# A minibinder interface on an ABM domain-containing protein

## The starting design

The starting design is a 90-residue minibinder that rests three helices against a mostly helical surface of its target, an ABM domain-containing protein.

Target sequence: MSPVVEVAEIRVTDPAGFEAAVAAARPFFLAAEGCLDLALHRVVETPETYRLLVTWRSIEDHMVTFRASDGFQRWRALASPYFAAPPVVTHSAAVAL

Starting sequence: MSLREVAKEVYAIYEAMKNPDYFEFLKSDQELELMIRLFAKMIGKNKEARPLAEKLLKVAENPNLSKREKYEKVKKLLKEFVEEYKREHQ

In silico complex, binder last:
């Protein structure tokens, strides 16, 4: 299995509220099978936009297992009230240089 | 992955798919197709689950089906598998 970084770009209605929601959801991500790390970045050029960066052991751990879990439902319940638009999600893998 | 583990995963995905938010979270046909392909790959390693994996792939690869149609067909396939598994294994 190849590790990937989930990049969720999220435009929000209330930055402070969203940041608190992500902080509250952090344990649900870190308890998930295959979740290796979680970070939240605020886009400097467009401060209402965030990038949630989650490192997964495999893309299947995110796309199949986590998305079907109670942890995902809890994450969505905490965060979705702040979504100004649907999140845009991609996955990237490290390229050896 | 044992057949029991496959059945647990199938059940979890099926239950998630009953929630309308799960459908809306999949923003495009490409995201739905990726999820289906990854799931099929994961369970298809088990020989007894391979027929389900093949059916899932046929749905994902069918260009004549809309996102909604693929979603509903996948949900139905998962439901049938779980019901059959329960009859045969409790």

All structures here are modelled, and every effect on binding is predicted from them rather than measured.

On binder helix 1, E9 hydrogen-bonds to target T65, I13 lies against target V64 and A68, and A16 also meets A68. Binder N19, in the following loop, hydrogen-bonds to target Q73. From helix 2, Y22 contacts target R67, and F25 spans target R67, F72 and R76. In the next loop, K27 rests on target P86. Helix 3 sets L34, L38, F39 and M42 against the patch formed by target I59, E60, M63 and V64.

## Binder helix 2

The first variant carries F25→S, and its predicted affinity is far higher than that of the starting design. Serine still contacts target F72 and R76, but where phenylalanine only leaned on target R67, it hydrogen-bonds to that arginine through both backbone and side chain. A small hydroxyl-bearing residue probably lets the helix approach closely enough to satisfy the arginine's polar groups. This variant becomes the current lead.

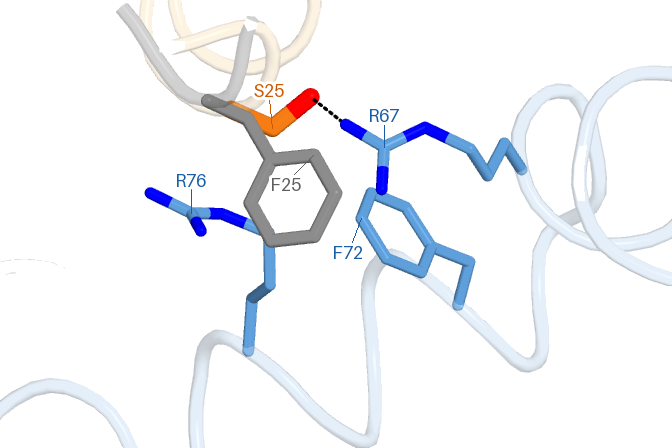
F25→S beside target R67, F72 and R76, with the old side chain in gray, the new one in orange and target residues in blue. Only one of the repeated predictions is pictured each time, with dashes for its possible hydrogen bonds; the text goes by what most predictions agree on, which may be fewer bonds.

One position earlier, E24→R lowers predicted affinity and is set aside. The glutamate only grazes target R76, and the arginine finds no lasting partner. Since so little contact is lost, the cost may be electrostatic, with a positive charge replacing a negative one near a target arginine.

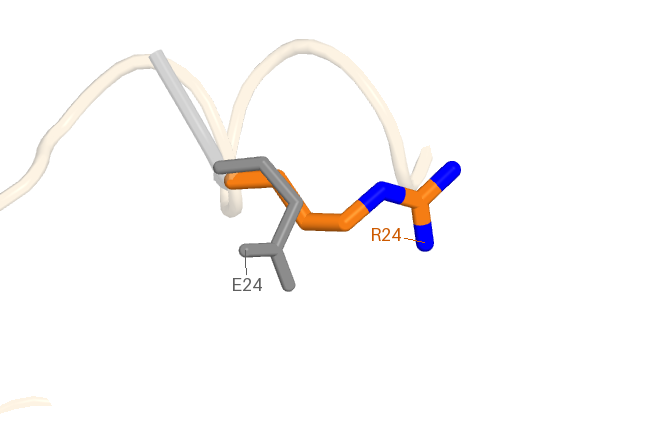
E24→R, with no target residue near enough to be drawn.

## The surface around target V64, R67 and A68

With L38→N in helix 3, predicted affinity falls far below that of the current lead. Leucine fits against target I59, E60 and M63, whereas the asparagine variant cannot be placed reliably on the target. An amide is presumably a poor substitute here, since it must give up water to face largely nonpolar neighbours.

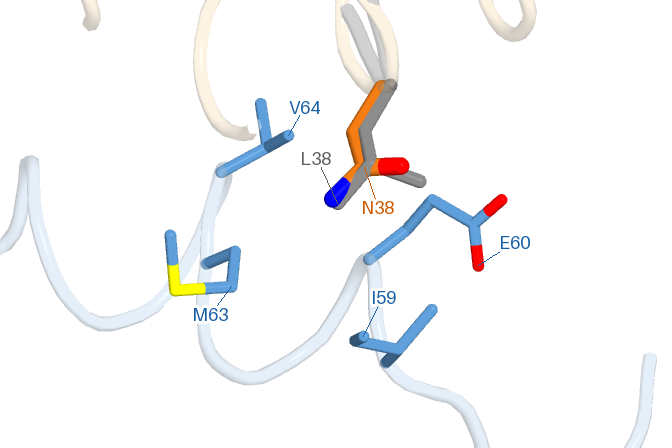
L38→N overlaid on the earlier design's pose, with target I59, E60, M63 and V64.

Predicted affinity is also much lower for I13→K in helix 1. Isoleucine covers target V64 and A68, and with lysine the model settles on no dependable binding arrangement. Neither target side chain can compensate a charge, which suggests that this position needs hydrophobic packing.

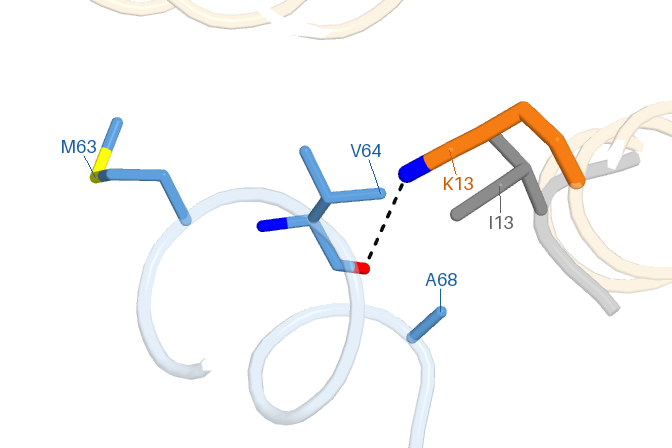
I13→K with target M63, V64 and A68.

The next variant combines S25→N with L26→K in the adjoining loop, and its predicted affinity is far lower. In the current lead, S25 hydrogen-bonds to target R67 and L26 brushes it; the variant's placement is uncertain. Asparagine may not reproduce the serine's geometry, and lysine may repel the arginine, but these effects cannot be separated.

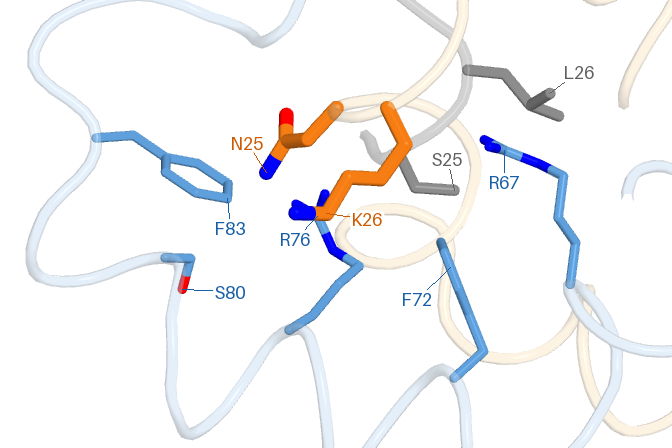
S25→N and L26→K overlaid on the earlier design's pose, with target R67, F72, R76, S80 and F83.

Pairing I13→H with D21→Q in helix 2 lowers predicted affinity sharply. Histidine keeps the contacts with target V64 and A68 and adds a hydrogen bond to the V64 backbone. Position 21 stays peripheral, its faint contacts shifting from target Q73 and R76 to R76 and S80. Elsewhere, binder L26 settles onto target R67, but E9 loses its hydrogen bond to target T65, and S25 loses both its backbone bond to target R67 and its packing against R76. This wider disturbance appears to outweigh the gains, although it cannot be assigned to either substitution.

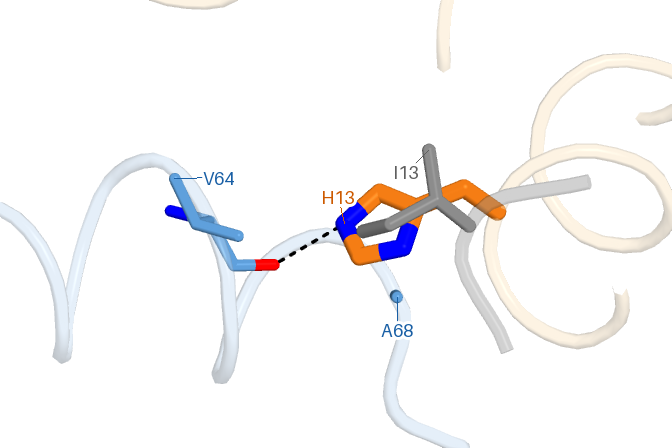
I13→H with target V64 and A68.

A16→I, in helix 1, gives a far lower predicted affinity than the current lead. Binder A16 sits directly against target A68, and enlarging it leaves no well-defined complex. Facing alanines let helices come very close, so a branched side chain probably holds them apart despite being hydrophobic.

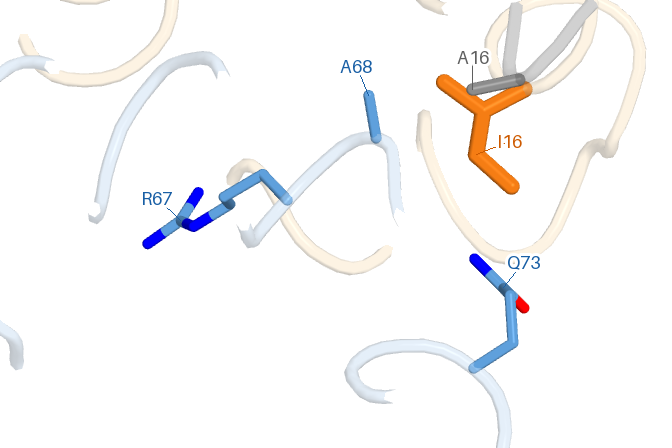
A16→I with target R67, A68 and Q73.

For S25→E, predicted affinity is again much lower. Glutamate retains the backbone hydrogen bond to target R67 and the packing against F72 and R76, and even forms a salt bridge with R76. However, the side-chain hydrogen bond to R67 disappears, and binder I13 loses contact with target A68. Serine's compact fit seems to matter more here than charge complementarity.

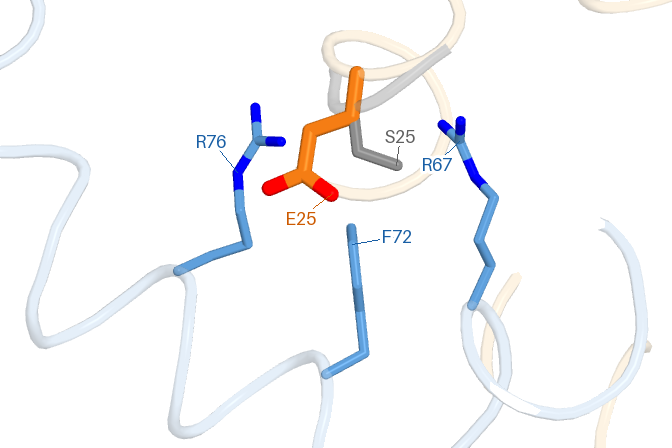
S25→E with target R67, F72 and R76.

In helix 3, E31→F brings a large drop in predicted affinity. The glutamate has only glancing contact with target M63 and V89, yet the phenylalanine variant has no reliable docked position. Those slight contacts do not explain the loss, though added bulk or the removal of negative charge near target R67 might.

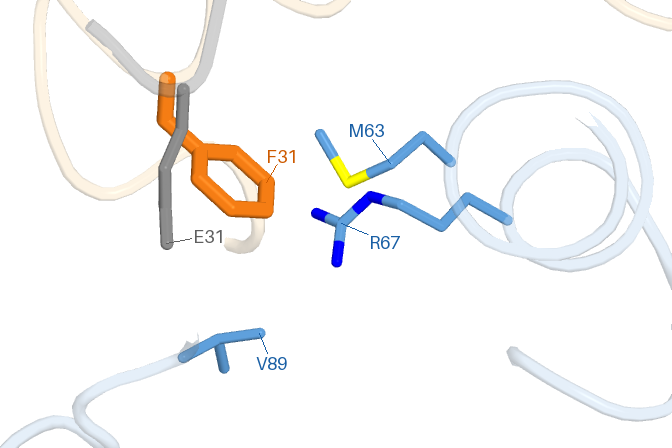
E31→F with target M63, R67 and V89.

The helix 2 substitution Y22→E leaves predicted affinity far lower as well. Tyrosine lies along target R67, and without it the binding mode becomes uncertain. Although glutamate could attract an arginine, it lacks the broad aromatic surface that this position probably supplies.

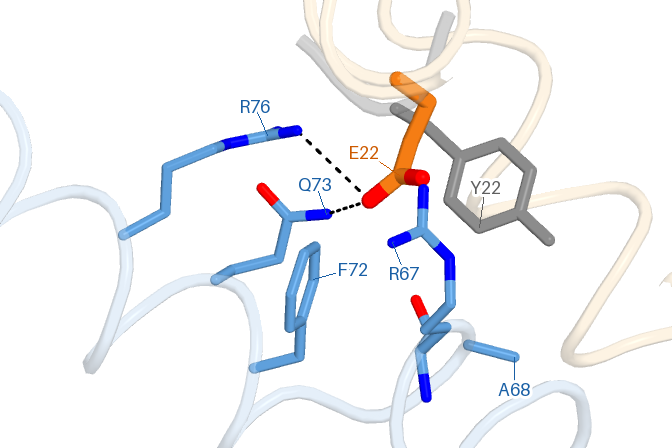
Y22→E with target R67, A68, F72, Q73 and R76.

When A16→E is combined with F39→Q in helix 3, predicted affinity is much lower. The original residues make nonpolar contacts with target A68 and V64, respectively, and the variant yields no convincing complex. Crowding a charge into the space at binder position 16 is a plausible cause, but the pair does not isolate it.

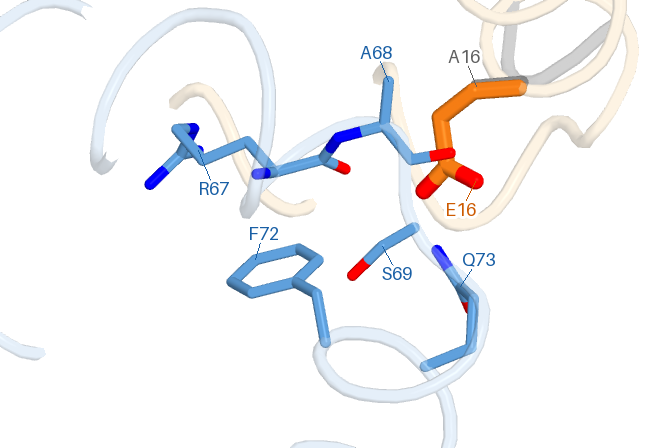
A16→E overlaid on the earlier design's pose, with target R67, A68, S69, F72 and Q73.

S25→T together with L38→F also lowers predicted affinity greatly. The variant cannot be positioned with confidence, so it is unclear what survives of the serine's bonds to target R67 or the leucine's packing against target I59, E60 and M63. Both substitutions preserve general chemical character while adding volume, suggesting that at least one site has little room to spare.

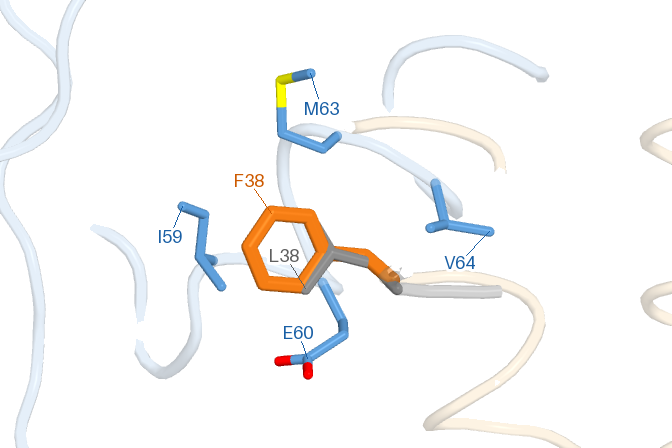
L38→F with target I59, E60, M63 and V64.

A variant bearing A16→P and F39→T falls far below the current lead in predicted affinity. It alters the residues facing target A68 and V64, and no trustworthy arrangement emerges. Proline can disrupt a helix and threonine offers less nonpolar surface than phenylalanine, so on this variant alone either could be responsible. The current lead still carries only F25→S.

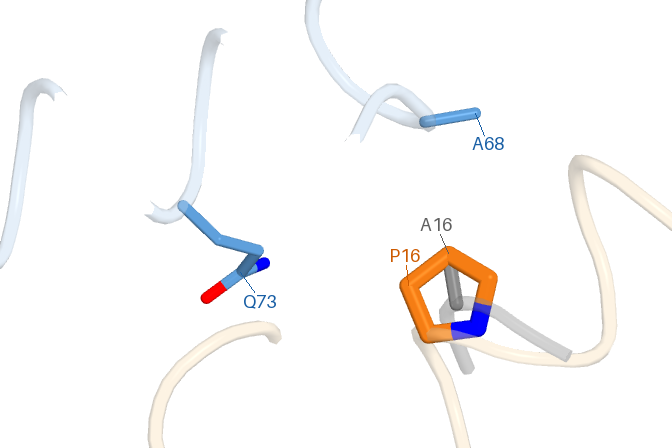
A16→P with target A68 and Q73.

## Binder helix 3 and the preceding loop

With L26→F in the loop, predicted affinity is far higher. Leucine scarcely reaches target R67, whereas phenylalanine packs against it, plausibly because an aromatic face suits the flat, positively charged end of arginine. Binder E31 also gains a salt bridge with R67, and the backbone of binder D21 hydrogen-bonds to target R76, although I13 loses contact with target A68. The design with S25 and F26 becomes the current lead.

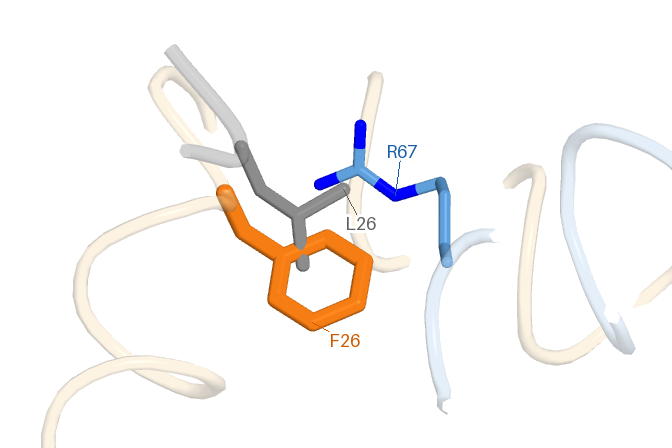
L26→F with target R67.

On this background, F39→T leaves predicted affinity essentially unchanged, and the current lead stands. Threonine contacts target V64, as phenylalanine does. Binder E9 gains packing against target T65 and K41 a salt bridge with target E60, while Y22 parts from target A68 and M42 from target E60. These shifts may roughly cancel. Such tolerance points to proline as the likelier problem in the earlier A16→P and F39→T pair, though that variant lacks F26.

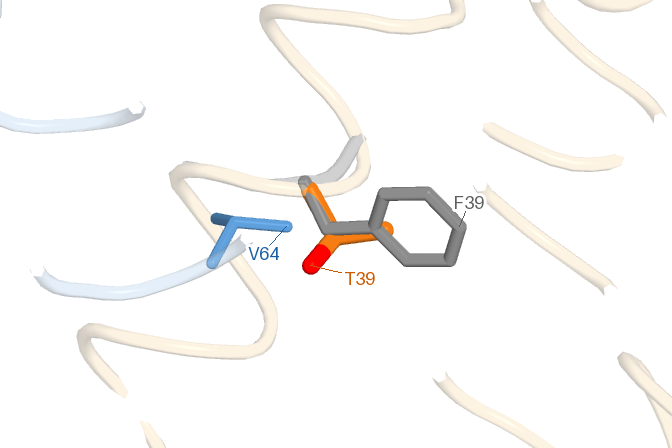
F39→T with target V64.

Combining the loop substitution K27→S with F39→T gives higher predicted affinity than the current lead. In the lead, K27 holds its positive charge close to target R76. Serine removes that likely repulsion and hydrogen-bonds to the backbone of target P87, while T39 maintains contact with target V64. Binder D21 exchanges its backbone hydrogen bond to target R76 for packing and a salt bridge with it. As with F39→T alone, E9 gains packing against target T65, Y22 leaves target A68 and M42 leaves target E60. Because threonine by itself makes little difference, the gain is attributable to K27→S, at least in the presence of T39. Both substitutions are kept.

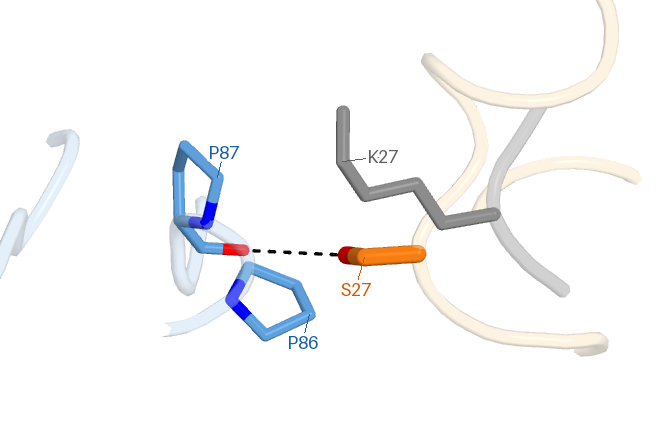
K27→S with target P86 and P87.

## The interface as a whole

The best design of the series carries F25→S, L26→F, K27→S and F39→T. Its predicted affinity is far higher than that of the starting design, and its interface is modelled with confidence.

Final sequence: MSLREVAKEVYAIYEAMKNPDYFESFSSDQELELMIRLTAKMIGKNKEARPLAEKLLKVAENPNLSKREKYEKVKKLLKEFVEEYKREHQ

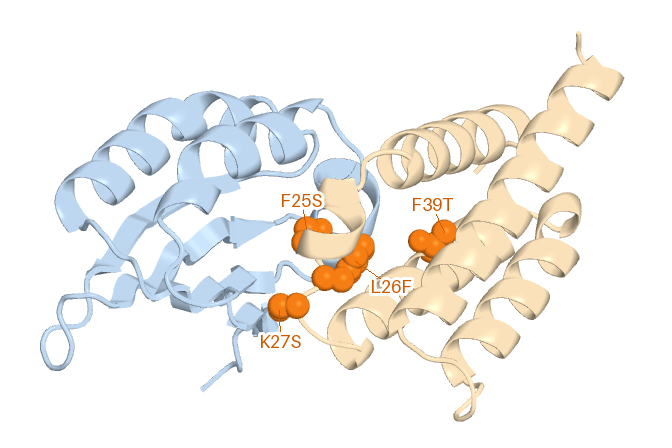
The final complex, with the target in pale blue, the binder in pale orange and the side chains that differ from the start as orange spheres.

The predictions favor a binder that surrounds target R67 with complementary groups: a small hydrogen-bonding serine at position 25, aromatic rings at 22 and 26, and a glutamate at 31. Near target R76, they favor acidic residues at binder positions 21 and 24, though D21 is never varied alone. At 27 they prefer an uncharged serine that can reach the backbone of target P87.

Against target I59, M63, V64 and A68, the favored binder side chains are nonpolar and closely fitted, with isoleucine at 13, alanine at 16 and leucine at 38. Binder L34, M35 and M42 complete this surface but are untested, and position 39 accepts either phenylalanine or threonine. The predictions argue against extra bulk at binder positions 16 and 25, polar replacements at 13 and 38, and positive charge beside the target's arginines. An added hydrogen bond or salt bridge appears insufficient when it comes at the expense of the fit around target R67.